The target is small ribosomal subunit protein eS1 from the archaeon Pyrobaculum calidifontis. Its binding site is mostly helical, with contributions from loops and a strand.

Target sequence: MAEKQKAVAAQEKVAISKRDPWALKKWFSVYAPPYLGGVFLAEVPAAEAQKLVKRTLEVTLYDITKDISHLPIKLRFQIHRVDGLNASTRFKGLELTRDYLRSLIRRGTSKIMAITDVKTKDGWVMRVAVLGVTTHRVGTAQKSAIRKRFIEVVTKKAAEADIGQFLKEVLEGTLAADLFIAGKKIAPMRKVEVAKIKVLRYPPEEERVAVKEVAAEAAASS

Starting 72-residue minibinder: NELERLFREYRRALERARSREEVIRITMRYLYKLRREAEKLGDEGSPEYRLYRRIMKEMAEAYEEAMRARAQ

A model of the two together, with the target as the first chain:
Amino acid sequence: MAEKQKAVAAQEKVAISKRDPWALKKWFSVYAPPYLGGVFLAEVPAAEAQKLVKRTLEVTLYDITKDISHLPIKLRFQIHRVDGLNASTRFKGLELTRDYLRSLIRRGTSKIMAITDVKTKDGWVMRVAVLGVTTHRVGTAQKSAIRKRFIEVVTKKAAEADIGQFLKEVLEGTLAADLFIAGKKIAPMRKVEVAKIKVLRYPPEEERVAVKEVAAEAAASS
Amino acid sequence: NELERLFREYRRALERARSREEVIRITMRYLYKLRREAEKLGDEGSPEYRLYRRIMKEMAEAYEEAMRARAQ
């Protein structure tokens, strides 16, 4: 008797898993973090809330704002909290598209890549890559001086800001403008961009993962 | 003016694009060119800057149309 009941239960699990897997999935609404406006990003399917934890999403800023000038900006978010059918994310990174970065580089110019780790006032540690392009070729000493100046500016700007203010300055182009001014003092600059940001460490509250399921709603949705 | 000329060039280039990748590449190139011209305008309240903003909206529409045409 017990073996037949266990076998029937096992067969039912196998039959369910062999069906269309999309029939068992729920749709979760995924939102940006509050320091980036908390806006809706996407709907994603998952069998259960726990499957979403640490899943990443990549969107363009254009997908959010519909401003074409934001098309080169890719944002990466990671789901770290789920409450019912709503998923909250934390910022994971920013990257300018390769097509846009290639469009900046011309013959007879020097490319300067400054990469540094910075810490915000509220405890975020991030790796920031700054791309500078000069108007003409410059010497190694000038490239080194520009790189050092970029690192100084980015490090200071991050240290004086919380994450929301820092990312606002990146996304609005204010940080790039300040970097351009700083580089221009050493050599004529064609363009300066914040090419990439990667979050290396989160402050404790942002690191925390949480899941709160709504099991009654899941049973009713069938 | 130069903003309008660049936008007309952009639309012509989109017509010749053969793939979604080419549409994106062309769009990135003209975003850079248009932004450089806009940086010469100074005052964000000027009629010329309002033209730039309108061109950005029209560029978004052209981009979306070009991407839909190459949905394969």

The site includes target Y62, I68, S69, L71, D99, Y100 and S103 in helices, K66, P72, T97 and R106 in loops, and R190 in a strand. The binder faces it with helices 2 and 3. Every mutation is in the binder, and each variant is made from and compared with the running best, initially the starting design. All structures and binding effects are computed, and would need experiments to confirm them.

## L41F/A60Q

What do a loop phenylalanine and a helix 3 glutamine do together? L41F/A60Q comes out about level in the prediction and is not kept. Binder Q60 retains alanine's contact with target I68, adds Y62 and hydrogen-bonds to the target's K66 backbone, without evident benefit. Neither residue at binder position 41 touches the target steadily.

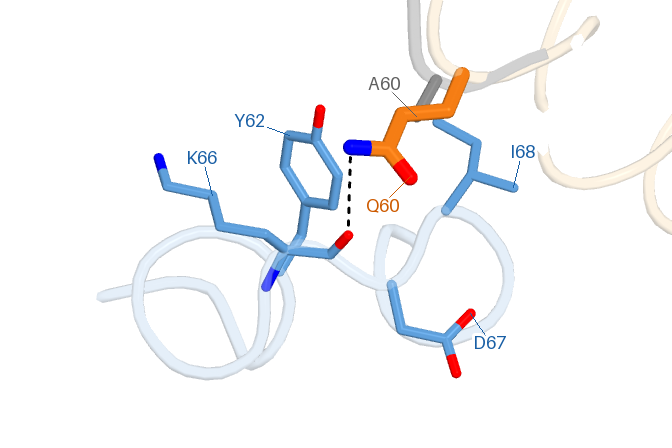
A60Q with target Y62, K66, D67 and I68; close-ups show the old side chain gray, the new one orange and target residues blue. Dashes in these pictures mark polar contacts in a single prediction; only those that persist from model to model count as bonds in the text.

## A60G

Does binder position 60 need a side chain? A60G leaves predicted stability about the same, so alanine stays. Its contact with target I68 gives way to glycine's faint brush with Y62 and I68, suggesting that the methyl group contributes little.

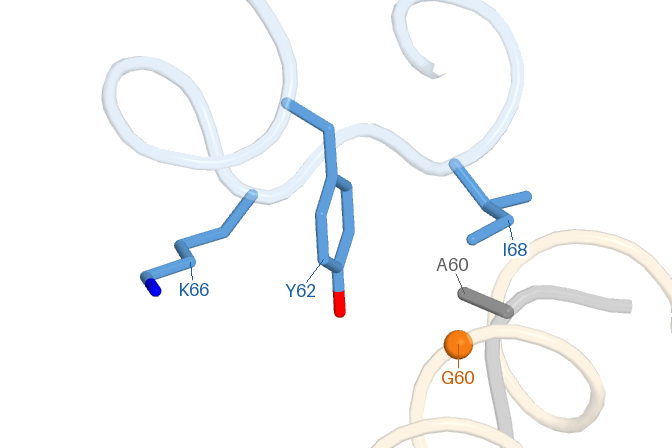
A60G beside target Y62, K66 and I68.

## I24K/Y63M

How does the binder fare with lysine at 24 and methionine at 63? I24K/Y63M is predicted to destabilize the complex. Binder position 24 remains marginal, grazing target L71 instead of D99. Binder M63 meets target Y62, I68 and L71, just as tyrosine does. A broad ring may cover this hydrophobic patch better than a flexible chain, though the mutations are not tested separately.

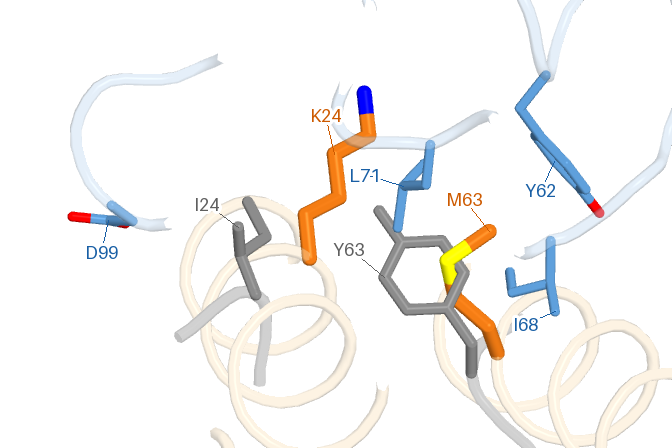
Y63M and I24K with target Y62, I68, L71 and D99.

## E9M/M28K

What if binder position 9 loses a charge and position 28 gains one? E9M/M28K comes out behind in the prediction. Binder M28 lies against target L71, P72, T97, D99 and Y100, whereas lysine offers only a salt bridge to D99. Binder position 9 has no steady contact either way, so lost packing is a plausible but unproven cause.

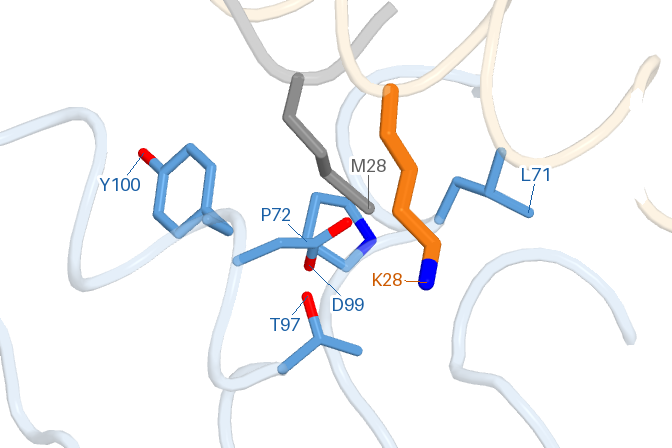
M28K among target L71, P72, T97, D99 and Y100.

## A60E/E64I

What follows from moving a helix 3 glutamate from 64 to 60, leaving isoleucine in its place? The prediction puts A60E/E64I behind. Binder E60 keeps contact with target I68 and hydrogen-bonds to Y62, but binder I64 loses glutamate's hydrogen bond and most of its contact with that tyrosine. The new bond apparently cannot substitute for the old arrangement.

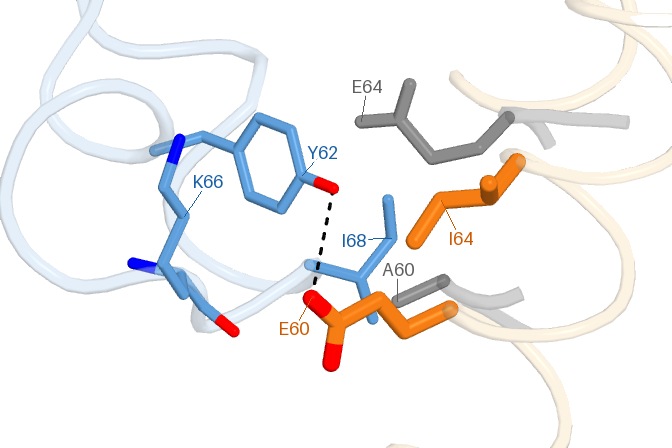
A60E and E64I near target Y62, K66 and I68.

## Y32D/A60F

How does the complex respond to aspartate at binder position 32 and phenylalanine at 60? Y32D/A60F is predicted to destabilize it greatly. No reliable binding arrangement emerges, so the new contacts are unknown. The variant removes a tyrosine that touches target L104 and hydrogen-bonds to R190, while adding bulk beside target I68. Either could be responsible.

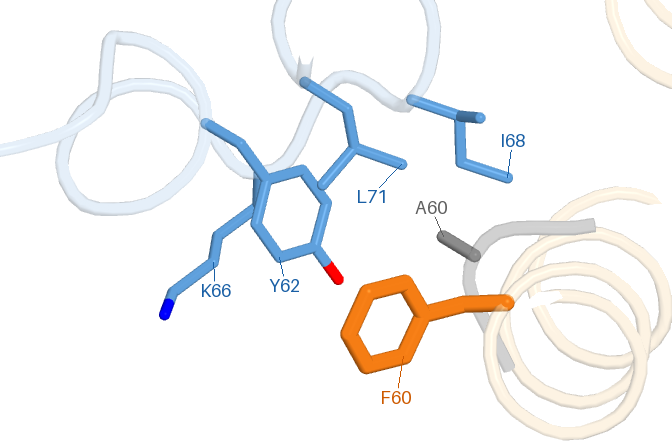
A60F with target Y62, K66, I68 and L71.

## Y32E/Y63R

What happens when the binder's interface tyrosines become charged residues? Y32E/Y63R comes out far behind in the prediction, with the binder's placement uncertain. Beforehand, binder Y32 meets target L104 and R190, and binder Y63 covers target Y62, I68 and L71. Burying charges against hydrophobic surfaces is costly, which may explain the result.

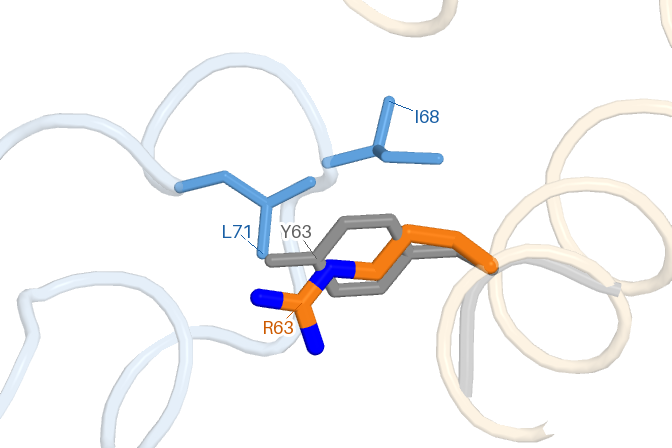
Y63R near target I68 and L71, with the old binder laid onto the new pose.

## T27L

What does a larger, more hydrophobic residue do at binder position 27? T27L is predicted to destabilize the complex. From helix 2, threonine touches target I68 and L71, while leucine keeps only L71. Fit seems to matter more here than hydrophobicity alone.

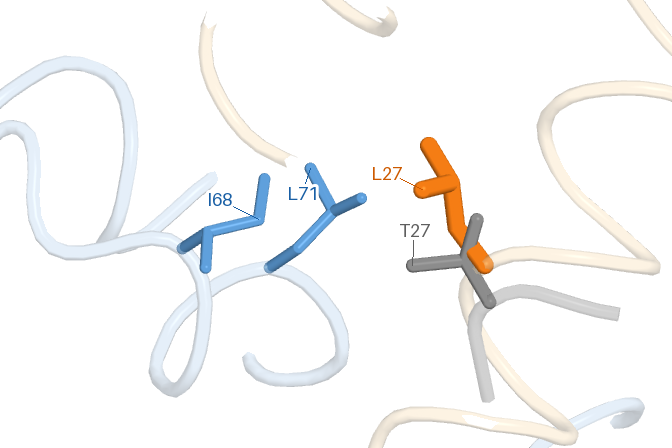
T27L beside target I68 and L71.

## M28L/L31M

What if methionine and leucine trade places on binder helix 2? In the prediction, M28L/L31M comes out behind. Binder L28 keeps target L71 and P72 but misses T97, D99 and Y100. Binder M31 retains target P72 while exchanging I68 for the polar S69. Either change in packing could contribute.

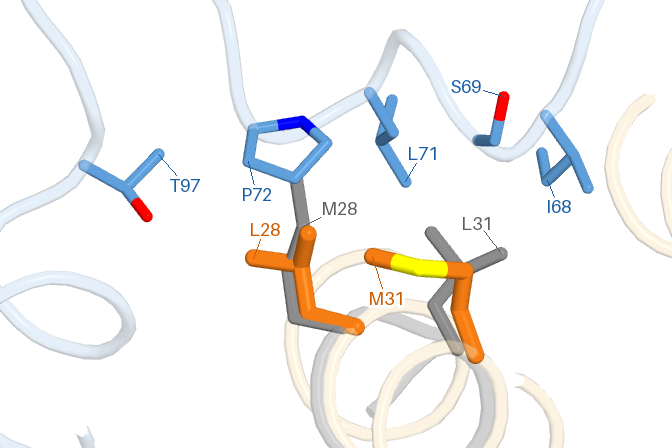
M28L and L31M with target I68, S69, L71, P72 and T97, the old binder overlaid on the new pose.

## R29L/A60I

How do branched hydrophobic residues fare at binder positions 29 and 60? R29L/A60I is predicted to destabilize the complex severely. Originally, binder R29 only skims target S103 and binder A60 rests on target I68. Isoleucine might crowd the interface, but without a dependable model of the new complex, the cause remains open.

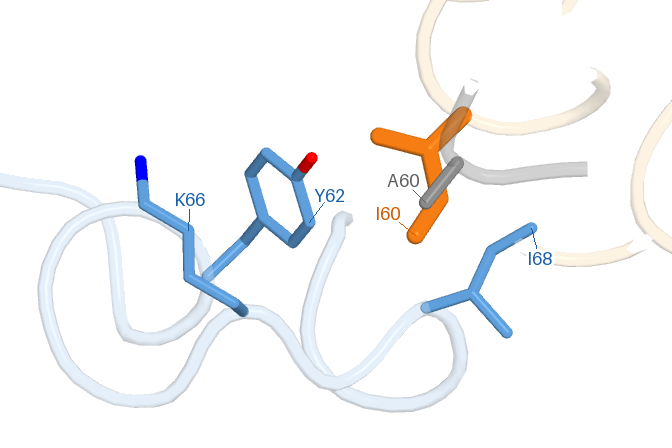
A60I near target Y62, K66 and I68.

## R11L

Does removing a charge from binder helix 1 matter? R11L makes essentially no difference to the prediction and is set aside. Neither arginine nor leucine makes lasting contact with the target, consistent with a position outside the interface.

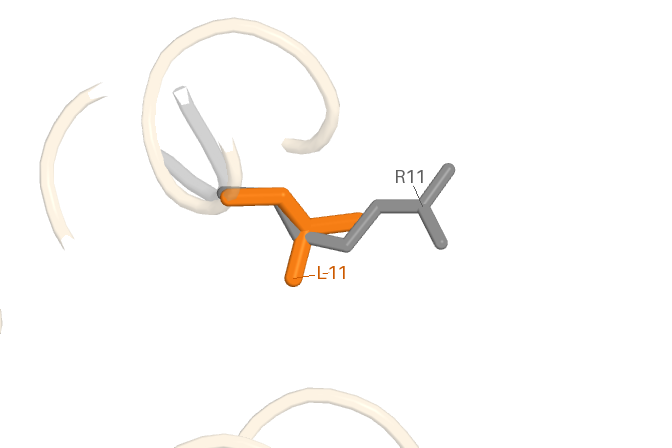
R11L, with no target residue close enough to draw.

## L31F/Y32Q

What if binder position 31 gains a ring while 32 loses one? L31F/Y32Q comes out behind in the prediction. Binder F31 keeps target I68 and trades P72 for S69. Binder Q32 hydrogen-bonds to target S103, giving up L104 and R190. Elsewhere, binder M28 loses target T97 and D99, and binder M56 loses target I68, suggesting a poorer overall fit.

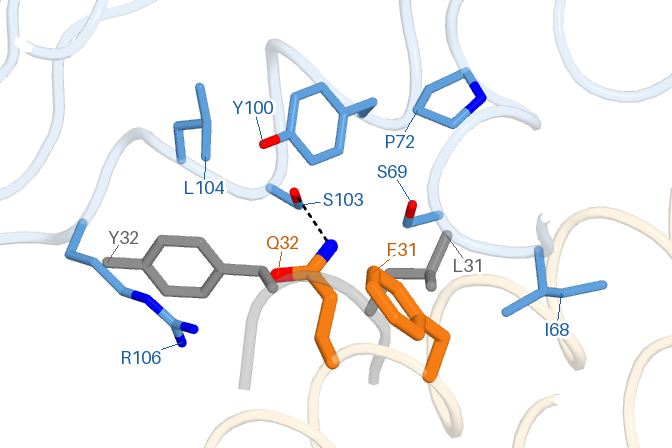
L31F and Y32Q with target I68, S69, P72, Y100, S103, L104 and R106.

## M28N/R35Y

What do asparagine at 28 and tyrosine at 35 do on binder helix 2? M28N/R35Y is predicted to destabilize the complex, and the binder shifts. Its short, polar N28 hardly reaches target L71 and P72, surrendering methionine's broad contact. Binder Y35 finds no steady partner, whereas arginine pairs with target E193. The losses cannot be weighed separately.

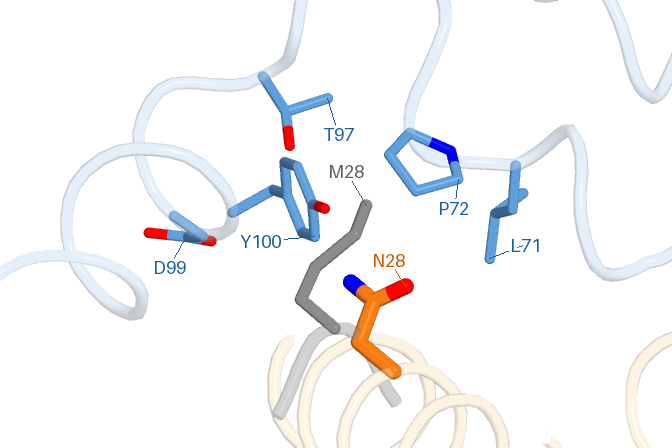
M28N among target L71, P72, T97, D99 and Y100.

## M28L/L41F

How does leucine at binder position 28 combine with the loop phenylalanine? M28L/L41F comes out slightly ahead in the prediction and becomes the running best. Binder L28 keeps only target L71 and P72 from methionine's footprint, and binder position 41 still lacks steady contact. These contacts do not explain the gain, and neither mutation is tested alone.

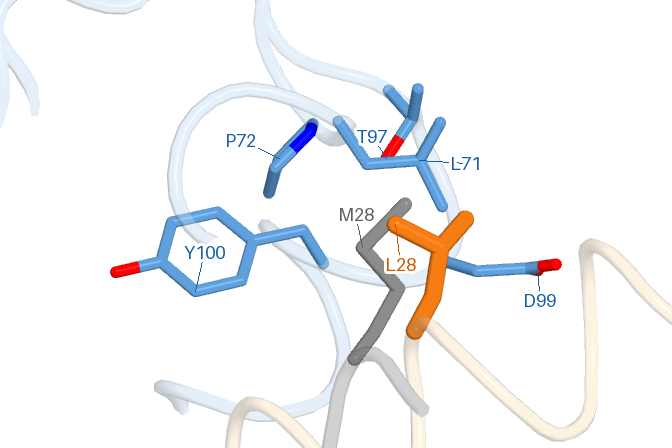
M28L with target L71, P72, T97, D99 and Y100.

## R35Q

What is the effect of neutralizing binder position 35? R35Q is predicted to stabilize the complex and is carried forward with M28L/L41F. Before this mutation, arginine hydrogen-bonds to target Y100 and the S69 backbone but sits near the target's positive K191. Glutamine only brushes target S69 and Y100, while binder L31 regains target P72. Relief of charge repulsion may outweigh the lost hydrogen bonds.

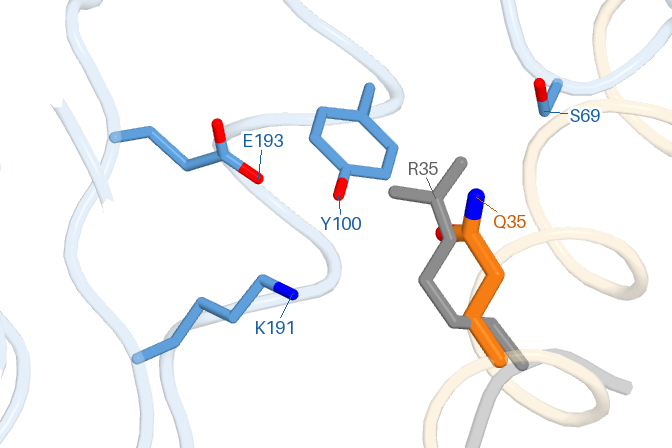
R35Q near target S69, Y100, K191 and E193.

## M56Q

How does a polar residue fare at position 56 on binder helix 3? M56Q roughly ties with the running best in the prediction, so methionine stays. Both side chains lean against target I68, suggesting that glutamine's carbon chain supplies enough contact here.

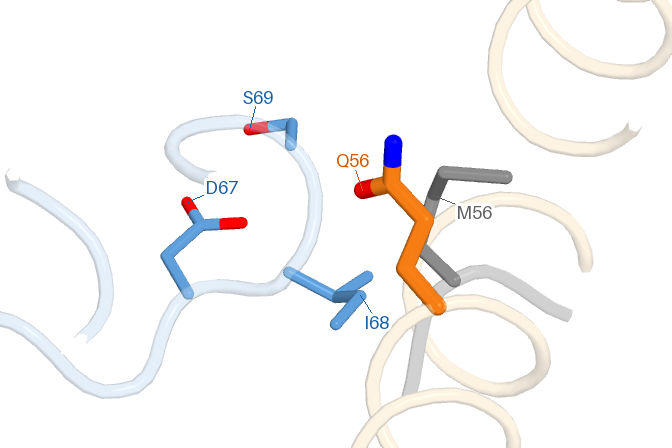
M56Q beside target D67, I68 and S69.

## L28K/E64D

What comes of pairing lysine at binder position 28 with a shorter acid at 64? L28K/E64D is predicted to stabilize the complex and becomes the running best. Binder K28 gives up target P72 and T97, keeps L71 and forms a salt bridge with D99. Binder D64 preserves the packing and hydrogen bond with target Y62. Meanwhile, binder Y32 leaves target L104, gains P72 and hydrogen-bonds to D99.

In E9M/M28K, lysine makes the same salt bridge without touching target L71. Its value may therefore depend on its surroundings, and the gain here cannot be assigned to either mutation alone.

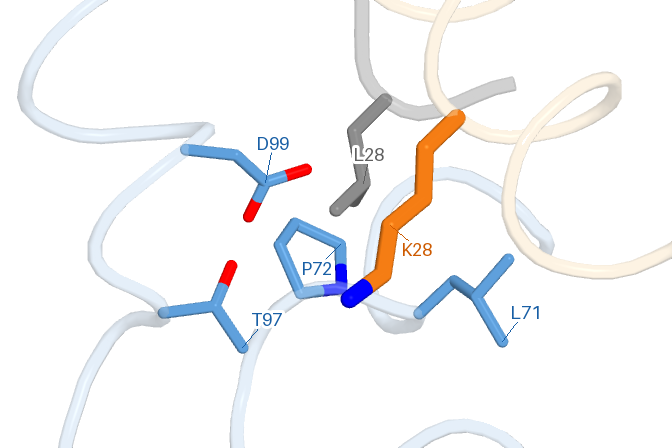
L28K with target L71, P72, T97 and D99.

## Y32S

What if binder position 32 keeps a hydroxyl but has no ring? The prediction puts Y32S far behind. Tyrosine nestles against target P72, D99, Y100 and S103 and hydrogen-bonds to D99, which serine scarcely reaches. Binder K28 also loses its salt bridge, and binder L31 loses target I68. The ring probably both fills this surface and steadies neighboring contacts.

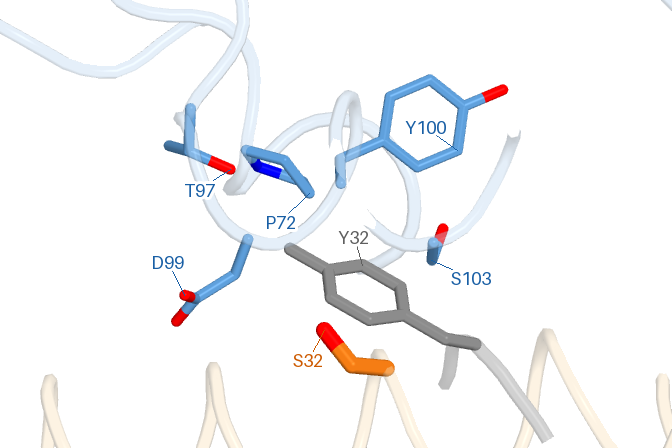
Y32S among target P72, T97, D99, Y100 and S103.

## D64M

How does a hydrophobic side chain fare at binder position 64? D64M is predicted to destabilize the complex greatly, leaving no trustworthy placement of the binder. Methionine cannot reproduce aspartate's hydrogen bond to target Y62. Together with A60E/E64I, this suggests that a good hydrogen-bond acceptor matters here.

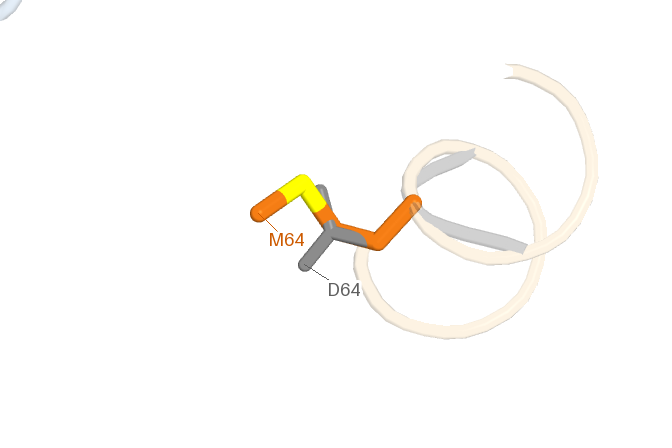
D64M with the old binder laid onto the new pose and no target residue close enough to draw.

## What this target wants from a binder

The overall best design carries M28K/R35Q/L41F/E64D relative to the start. It comes out far ahead of the start in the prediction, with a confidently modelled interface.

Final sequence: NELERLFREYRRALERARSREEVIRITKRYLYKLQREAEKFGDEGSPEYRLYRRIMKEMAEAYDEAMRARAQ

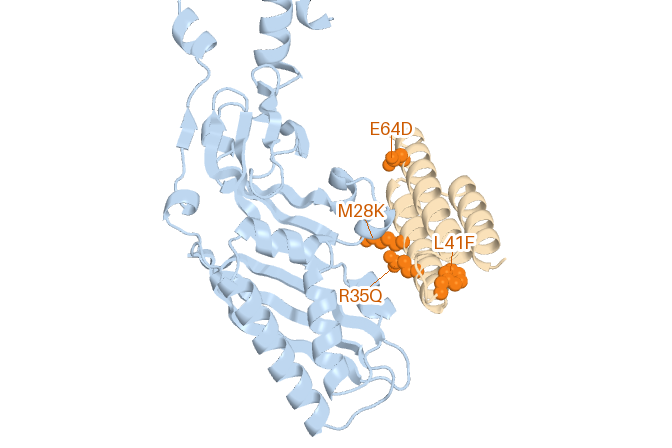
The whole final complex, with the target pale blue, the binder pale orange and side chains that differ from the start as orange spheres.

On binder helix 2, the predictions favor tyrosine at 32, spanning target P72, D99, Y100 and S103. They prefer threonine to leucine at 27, and neutral glutamine to arginine at 35, near target K191. In the final setting, binder K28 offers a carbon chain to target L71 and a charge to D99. Binder L31 meets target I68 and S69, binder R36 hydrogen-bonds to the target's S103 backbone, and binder E39 pairs with target R190, though none of these is tested alone.

On binder helix 3, the predictions favor an acid at 64 that hydrogen-bonds to target Y62. Binder Y63 covers target Y62, I68 and L71, with binder M56 and M59 also against I68. Binder position 56 tolerates glutamine, and 60 tolerates alanine, glycine or, alongside L41F, glutamine.

The clearest things to avoid, according to the predictions, are removing the ring at binder position 32 and making 64 hydrophobic. Paired mutations also argue, less conclusively, against replacing binder Y63, putting a short polar residue at 28, or placing bulky hydrophobic residues at 60.